# Changing a nanobody against an MbtH family protein from Streptomyces triticirhizae

The target is an MbtH family protein from Streptomyces triticirhizae, and its sequence is: MDSITAYARYDADWHIFVHEGDRSLGYCAGHPEEEFDPEDGTAALREGGWEVTGPWVEVPADAPDAEEGQWAAPVVRIAPETETVL

The binder is a nanobody, and the first parent is: QVQLQESGGGLVQAGGSLTLSCAVSGLTFSSYEMGWFRQAPGKEREFVAAINKDGGSTYYTDSVKGRFTISRDNAKNTVFLQMNSLKPEDTAVYYCAAARFFWLGTDDPEVGVYYWGQGTQVTVSS

Folding the sequences together gives this model.
Amino acid sequence: MDSITAYARYDADWHIFVHEGDRSLGYCAGHPEEEFDPEDGTAALREGGWEVTGPWVEVPADAPDAEEGQWAAPVVRIAPETETVL
Amino acid sequence: QVQLQESGGGLVQAGGSLTLSCAVSGLTFSSYEMGWFRQAPGKEREFVAAINKDGGSTYYTDSVKGRFTISRDNAKNTVFLQMNSLKPEDTAVYYCAAARFFWLGTDDPEVGVYYWGQGTQVTVSS
Repeated sequence: MDSITAYARYDADWHIFVHEGDRSLGYCAGHPEEEFDPEDGTAALREGGWEVTGPWVEVPADAPDAEEGQWAAPVVRIAPETETVL
Repeated sequence: QVQLQESGGGLVQAGGSLTLSCAVSGLTFSSYEMGWFRQAPGKEREFVAAINKDGGSTYYTDSVKGRFTISRDNAKNTVFLQMNSLKPEDTAVYYCAAARFFWLGTDDPEVGVYYWGQGTQVTVSS
């Protein structure tokens, strides 16, 4: 089973990148905040169809994935909402 | 109710220019990121450009970089797409879109879109 990880990285704005291993699944860009707020990150991911399934954790500077971002959280894809049948 | 109304489409010769406008009502415009998508005949709708809430950051699909410019006027609740050096492959219906966050580089860039316009036709003849 491939895990999916969201990374929060500051590059002029906070950006959130979603990866499955080496594969990029998308990113959210453009909000000008000075400090990362996990609640905002979780909300942005949910707008993109991702649900955060564990805590946001700081990525150590010497970790193998430190270049991906300063914060990471596990996510799953939210199934698309199906039509409501009446 | 929310309304996104595009204008400025038409027929233009290759190498020409057009400016699209999208007038927005029924929402707090400065709280939304705005964007443009396009759909050519027989193709899926594709992302073209996006602009953040205050206009400080812009994003473009590769095929339009250097030719198209997105901008916004928050006092007039309007987003614009300046299209220069138009090519026949730019022929499409262009849609204005509003989102809280555009999600880019994904298989489904429409997932974050809350509101769509009706579309305006752009036709570029050779």

Everything here is computed, not measured: a structure prediction model supplies both the poses and the interface scores that decide each outcome, and no assay has tested any of it.

1. The first candidate makes one change, Glu33 to Leu, in CDR1 of the binder. It scores below the parent, so the parent stays. The change swaps a negatively charged side chain for a greasy one of similar size. Can we say why that hurts? Not from contacts: the model doesn't settle on a binding position for either version, so there is no interface to compare. The reason stays open.

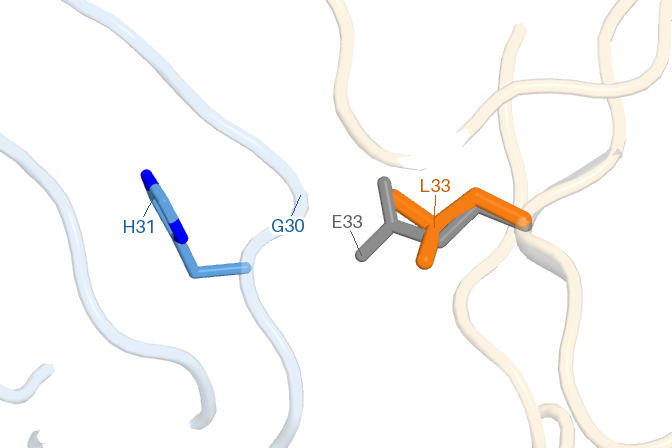
Close-up of Glu33 to Leu near the target's Gly30 and His31, with the old side chain in gray, the new one in orange and the target's residues in blue; the old binder is laid onto the new pose. The close-ups each come from a single predicted structure, whose polar contacts are dashed; the text follows the consensus of the predictions, so the two can differ.

2. Now we go to CDR3, where the change is Trp103 to Phe. This candidate also scores below the parent and is set aside. Both side chains are aromatic, but Phe is smaller and lacks the polar N-H of the Trp ring. Whether either difference matters here can't be read from the structures, because neither version has a pose the model trusts.

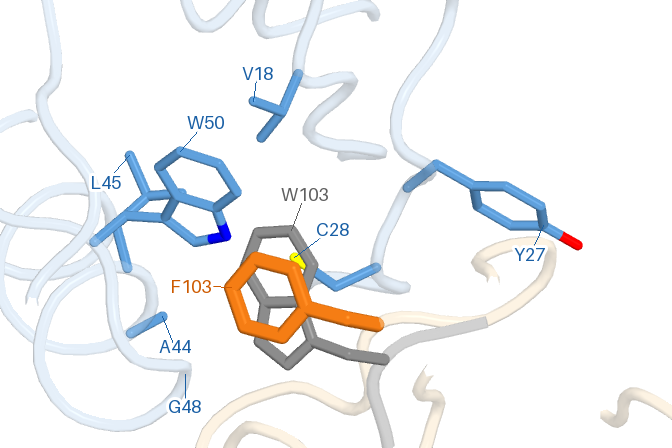
Close-up of Trp103 to Phe, with the target's Val18, Tyr27, Cys28, Ala44, Leu45, Gly48 and Trp50.

3. Two changes come together in this candidate: Glu33 to Lys in CDR1 and Ser57 to Lys in CDR2. The pair scores below the parent, which we keep. One change reverses a charge, and the other puts a long, positively charged chain where a small polar one was. With no reliable pose before or after, the contacts don't explain the drop, and we can't divide it between the two positions.

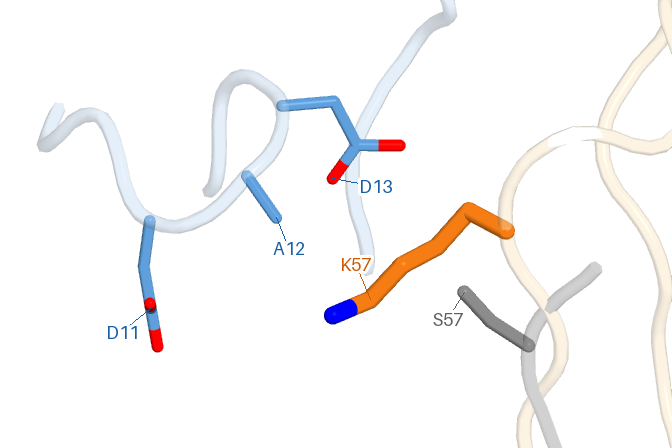
Close-up of Ser57 to Lys, with the target's Asp11, Ala12 and Asp13.

4. Here both changes are in CDR3: Gly105 to Glu and Tyr114 to Phe. Again the score falls below the parent's, and the parent is retained. The first change adds a charged side chain where there was none. The second keeps the aromatic ring but removes its hydroxyl, and with it the side chain's ability to hydrogen bond. Either could be at fault, and the model offers no dependable contacts to decide between them.

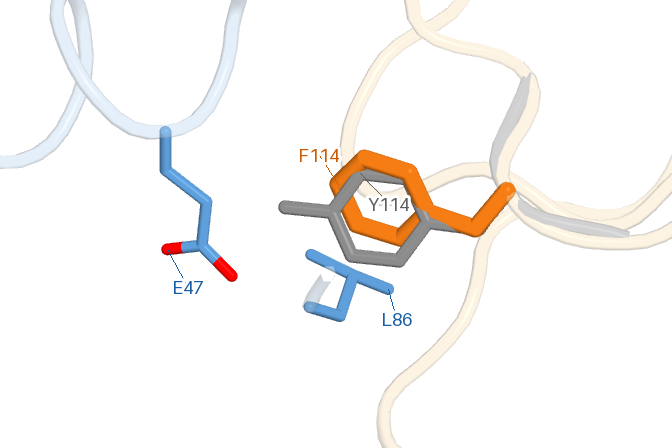
Close-up of Tyr114 to Phe near the target's Glu47 and Leu86, with the old binder laid onto the new pose.

5. Gly105 to His stands alone in this candidate. Below the parent once more, it is not carried forward. Glycine has no side chain, so His brings both bulk and a polar ring to this point in CDR3. Because it is a single change, the lower score belongs to it, but without a confident interface on either side we can't say what it disturbs.

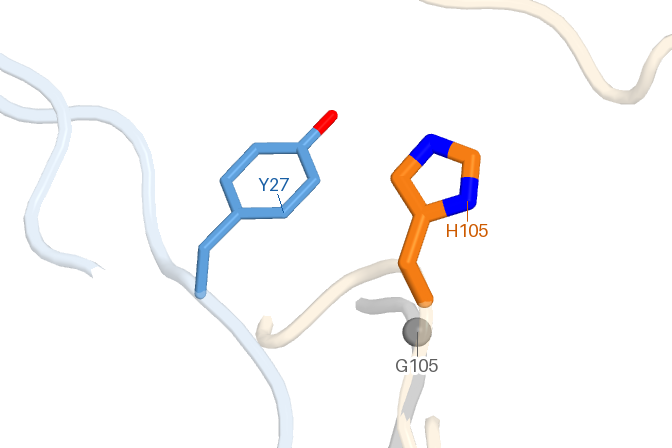
Close-up of Gly105 to His, with the target's Tyr27.

6. The change is Asp54 to Asn, in CDR2. This one scores above the parent and becomes the new parent. Asn is almost the same size as Asp but carries no charge. The starting design has no trusted pose, whereas now the model does place the binder, with Asn54 lightly touching the target's Pro32. So slight a contact is too little to account for the gain, so the cause remains uncertain.

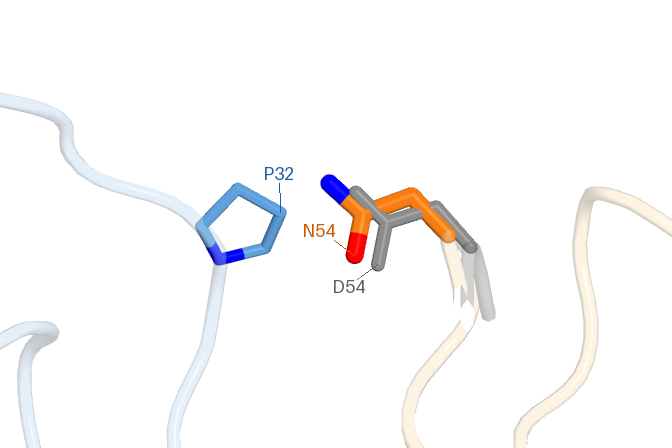
Close-up of Asp54 to Asn, with the target's Pro32.

7. Two CDR3 changes are paired: Gly105 to Leu and Tyr114 to Asp. The candidate scores far below the parent, so the Asn54 design remains. In that parent, Gly105 lightly meets the target's Leu25, Gly26 and Tyr27, while Tyr114 hydrogen bonds to Glu47 and rests against it. The candidate loses its confident pose altogether. One likely contributor is charge, since Asp114 would bring a negative group towards the negative Glu47. Leu105 arrives at the same time, though, so the blame can't be assigned.

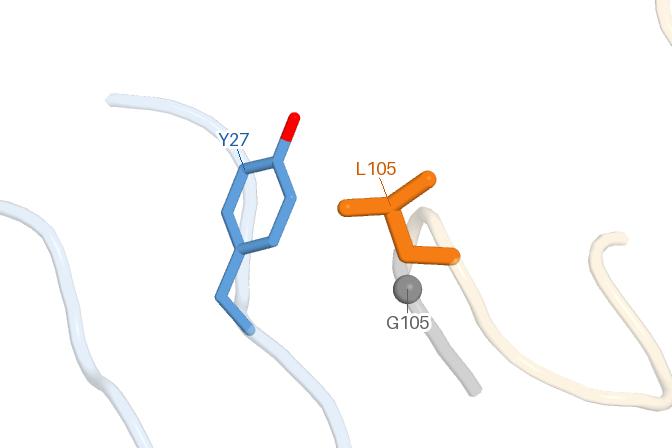
Close-up of Gly105 to Leu, with the target's Tyr27.

8. Back in CDR2, Ser57 changes to Ala. The candidate scores below the parent and is dropped. In the parent, Ser57 hydrogen bonds to the target's Asp13. Ala is about as small but has no hydroxyl, so it can't make that bond, and the model no longer finds a pose it trusts. Losing this polar partner for Asp13 is the probable reason.

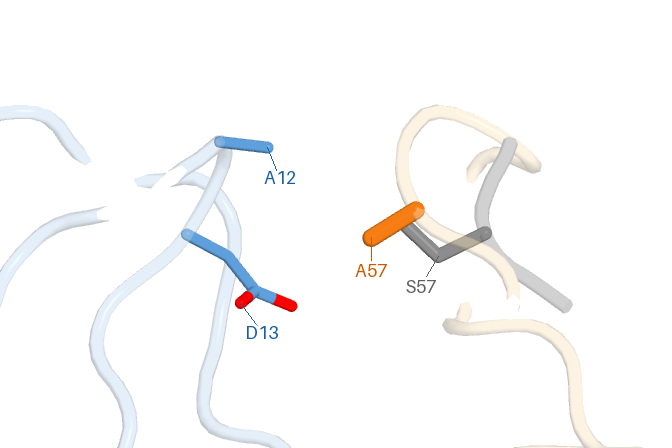
Close-up of Ser57 to Ala, with the target's Ala12 and Asp13.

9. This candidate places two tyrosines at once, Ser57 to Tyr and Gly105 to Tyr. It too scores below the parent, which is unchanged. The parent's Ser57 bond to Asp13 and Gly105's light contact with Leu25, Gly26 and Tyr27 both go, along with the confident pose. Tyr can hydrogen bond, so polarity alone doesn't explain the loss at position 57. Added bulk may be the trouble, at one site or both.

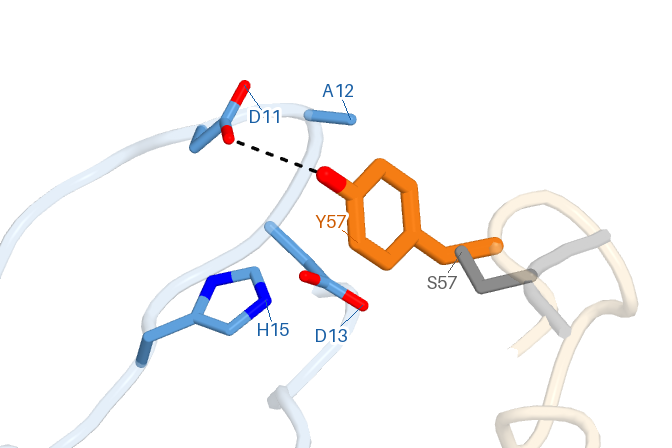
Close-up of Ser57 to Tyr, with the target's Asp11, Ala12, Asp13 and His15.

10. Glu33 to Asp in CDR1 is combined with Phe101 to Tyr in CDR3. The result scores far above the parent, and both changes are carried forward. Asp33 still only grazes Ala29 and gives up Glu33's light contact with Gly30. Tyr101 keeps Phe101's packing against Cys28, His31, Ala44 and Glu47, and adds both packing and a hydrogen bond to Asp40. Elsewhere, the side chain of Asn52 gains a hydrogen bond to the backbone of Gly30. The new hydroxyl at position 101 plausibly helps, but the two changes were never separated, so they share the credit.

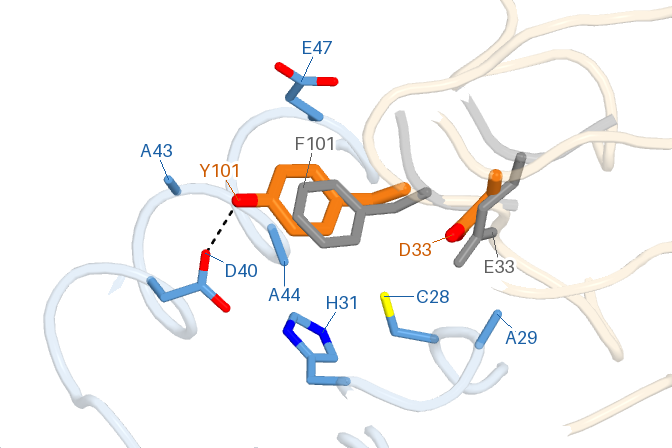
Close-up of Phe101 to Tyr and Glu33 to Asp, with the target's Cys28, Ala29, His31, Asp40, Ala43, Ala44 and Glu47.

11. Asn52 to Thr in CDR2 joins Leu104 to Ala in CDR3. The score drops below the parent's, and neither change is kept. Thr52 holds the hydrogen bond to Asp13 but loses the one to Gly30's backbone. Ala104 retains its backbone pairing with Tyr27 and still touches that residue. Around them, Tyr59 also loses a bond to Gly30's backbone, and Tyr101 leaves Cys28 and His31. Binder Asp107 does gain a salt bridge with Arg77, evidently not enough to compensate. The weaker hold on Gly30 may be part of the cause, but the pair can't be untangled.

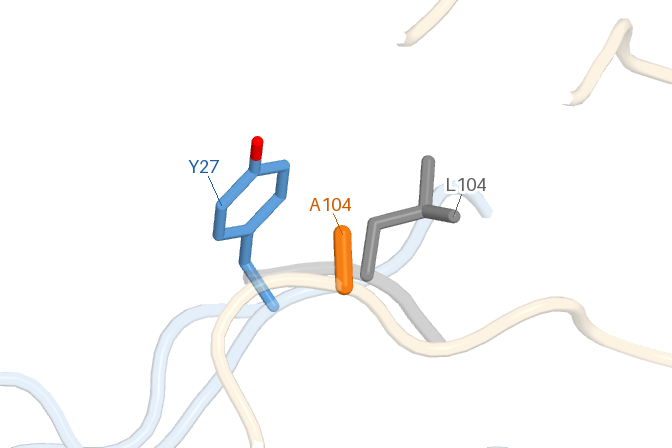
Close-up of Leu104 to Ala, with the target's Tyr27.

12. Tyr114 to Asn is a single change in CDR3. It scores above the parent and takes its place. Asn114 keeps the hydrogen bond to Glu47 while giving up the ring's packing there. Other contacts shift a little: Tyr101 reaches Ala43, and Trp103 leaves Ile16. An uncharged polar side chain seems to be enough beside Glu47, which would fit the result, but the contacts don't fully show why Asn should do better than Tyr.

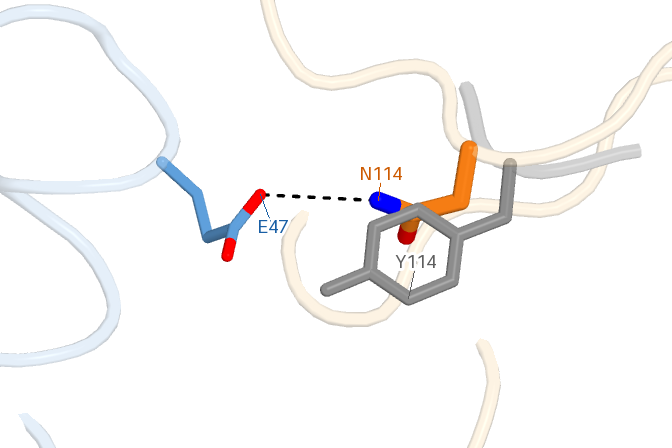
Close-up of Tyr114 to Asn, with the target's Glu47.

13. Neighbouring CDR3 residues change together, Trp103 to Phe and Leu104 to Met. This candidate scores far below the parent, which stays in place. The parent's Trp103 packs against Val18, Gly26, Tyr27, Cys28, Ala44, Leu45, Gly48 and Trp50, and its side chain hydrogen bonds to the backbone of Ala44. Leu104 packs on Tyr27 and Ala29 and pairs with Tyr27 backbone to backbone. None of this survives in a trusted pose. The smaller, nonpolar Phe probably can't replace Trp, though this pair alone doesn't clear Met104.

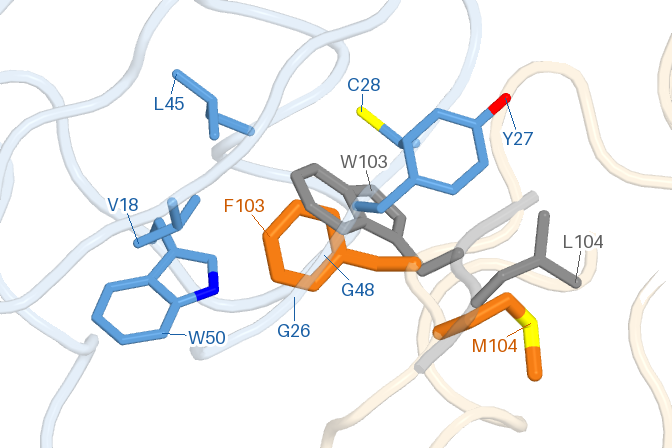
Close-up of Trp103 to Phe and Leu104 to Met, with the target's Val18, Gly26, Tyr27, Cys28, Leu45, Gly48 and Trp50.

14. Tyr101 changes to Ile, again in CDR3. The candidate scores below the parent and goes no further. Ile101 keeps the contacts with Cys28, Ala44 and Glu47 but loses His31, Ala43 and Asp40, including the hydrogen bond to Asp40. Arg100 now packs against Glu47 and Trp103 against Ile16, without making up the difference. The likely reason is that Ile is smaller than Tyr and has no polar group to offer Asp40.

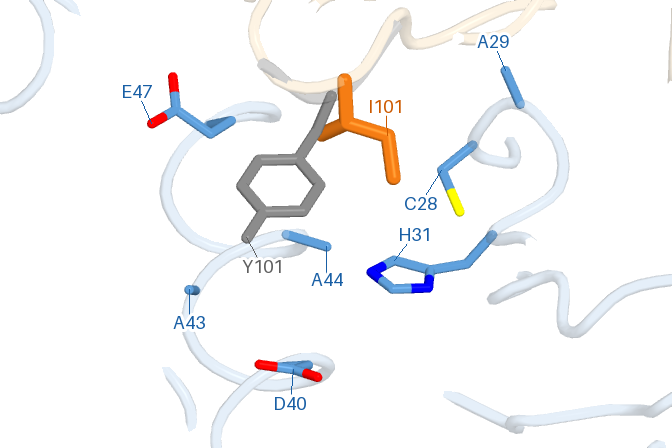
Close-up of Tyr101 to Ile, with the target's Cys28, Ala29, His31, Asp40, Ala43, Ala44 and Glu47.

15. Trp103 to Phe returns, this time alone in the current parent. It scores far below that parent, so Trp103 remains. The broad packing and the hydrogen bond to Ala44's backbone disappear with the confident pose. This single change is enough to cause a large loss, which makes the size and polarity of Trp the best explanation. What Met104 added to the earlier pair is still unknown.

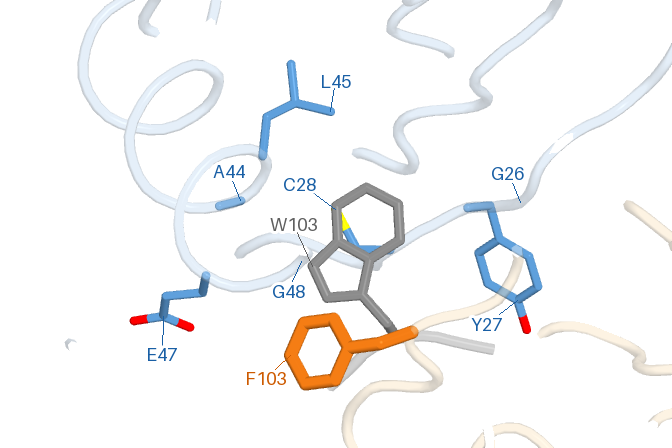
Close-up of Trp103 to Phe, with the target's Gly26, Tyr27, Cys28, Ala44, Leu45, Glu47 and Gly48.

16. Asp33 to Gly in CDR1 is paired with Gly112 to Asp in CDR3. The candidate scores far below the parent, and the parent is kept. Before the changes, both residues make only light contact, Asp33 with Ala29 and Gly112 with Glu47. Afterwards, no trusted pose remains. A negative Asp112 close to the negative Glu47 may be repelled, but Asp33 is lost in the same step, so the cause stays shared.

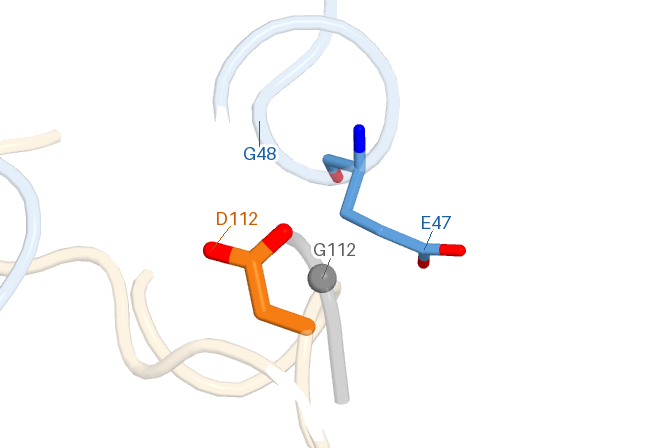
Close-up of Gly112 to Asp, with the target's Glu47 and Gly48.

17. The change is Asp107 to Ser, in CDR3. Its score is below the parent's, so Asp107 stays. In the parent, Asp107 lightly touches the target's Arg77; Ser107 has no lasting contact with the target. Ser is polar but uncharged, so losing the attraction between opposite charges is a reasonable explanation, even though the original contact is slight.

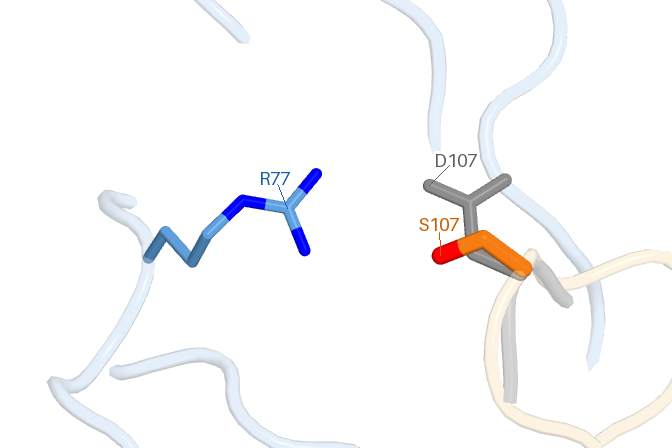
Close-up of Asp107 to Ser, with the target's Arg77.

18. Tyr59 changes to Phe, in CDR2, removing just a hydroxyl. The candidate scores far below the parent and is rejected. Tyr59 hydrogen bonds to His15 and to the backbone of Gly30, and packs against His15, Tyr27 and Ala29. Phe59 keeps only Ala29. Tyr101 also loses its packing and hydrogen bond with Asp40, while Trp103 gains contact with Ile16. The missing hydroxyl is the natural suspect, since Phe can't make either of Tyr59's bonds.

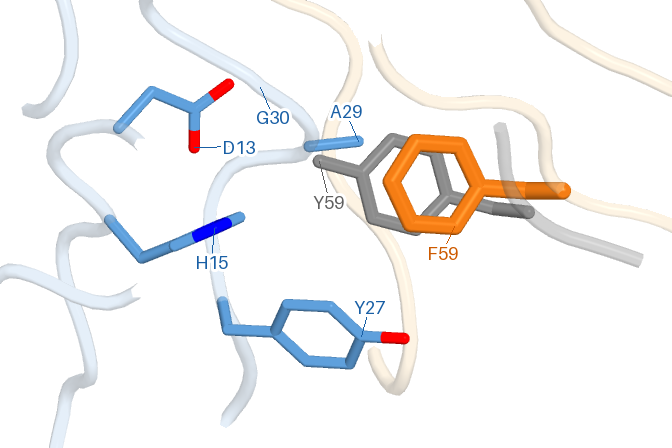
Close-up of Tyr59 to Phe, with the target's Asp13, His15, Tyr27, Ala29 and Gly30.

The best design overall is the parent set by the Tyr114 to Asn change. It also carries Asp54 to Asn, Glu33 to Asp and Phe101 to Tyr. It scores far above the starting design, with a confident predicted interface, and its sequence is: QVQLQESGGGLVQAGGSLTLSCAVSGLTFSSYDMGWFRQAPGKEREFVAAINKNGGSTYYTDSVKGRFTISRDNAKNTVFLQMNSLKPEDTAVYYCAAARYFWLGTDDPEVGVNYWGQGTQVTVSS

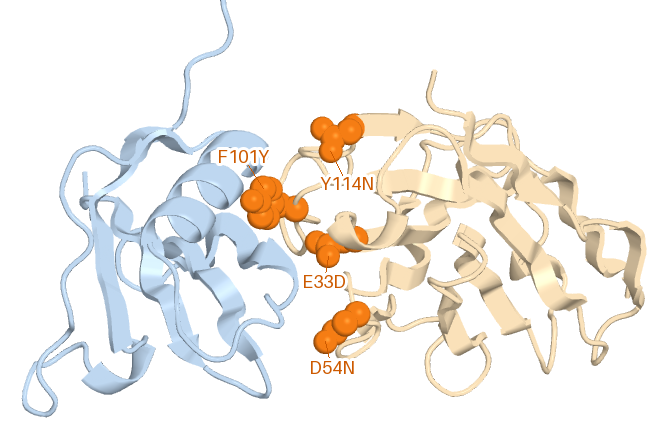
The whole final complex, with the target in pale blue, the binder in pale orange and the side chains that differ from the start shown as orange spheres.

So what does this target want from a binder? The predictions favor a large aromatic anchor with polar residues around it. Trp103 is the anchor. It fills the surface formed by Val18, Gly26, Tyr27, Cys28, Ala44, Leu45, Gly48 and Trp50, and Phe falls short both times it is tried alone.

Tyr suits positions 59 and 101, where a ring and a hydroxyl work together. At 59 it serves His15 and Gly30; at 101 it serves Asp40, and Ile is a poorer substitute. Position 57 favors a small side chain that can hydrogen bond to Asp13. Ala fails there alone, while Lys and Tyr fail only in pairs. Asn52 bonds to both Asp13 and Gly30's backbone, so it looks worth keeping, though Thr was tried only alongside another change.

Near Glu47, the predictions favor uncharged, polar Asn114. Added negative charge there is best avoided, with the caution that Asp114 and Asp112 each came with a second change. Asp107, facing Arg77, is better left charged. Asn is favored over Asp at 54, for reasons the contacts don't settle.

Gly105 is best left alone: His scores lower by itself, and Glu, Leu and Tyr do so in pairs. Leu104 packs on Tyr27 and Ala29, but its own importance is untested, and the value of Asp33 is equally unresolved. All of this is a guide to what the model prefers, and whether any of these designs really binds is still unknown.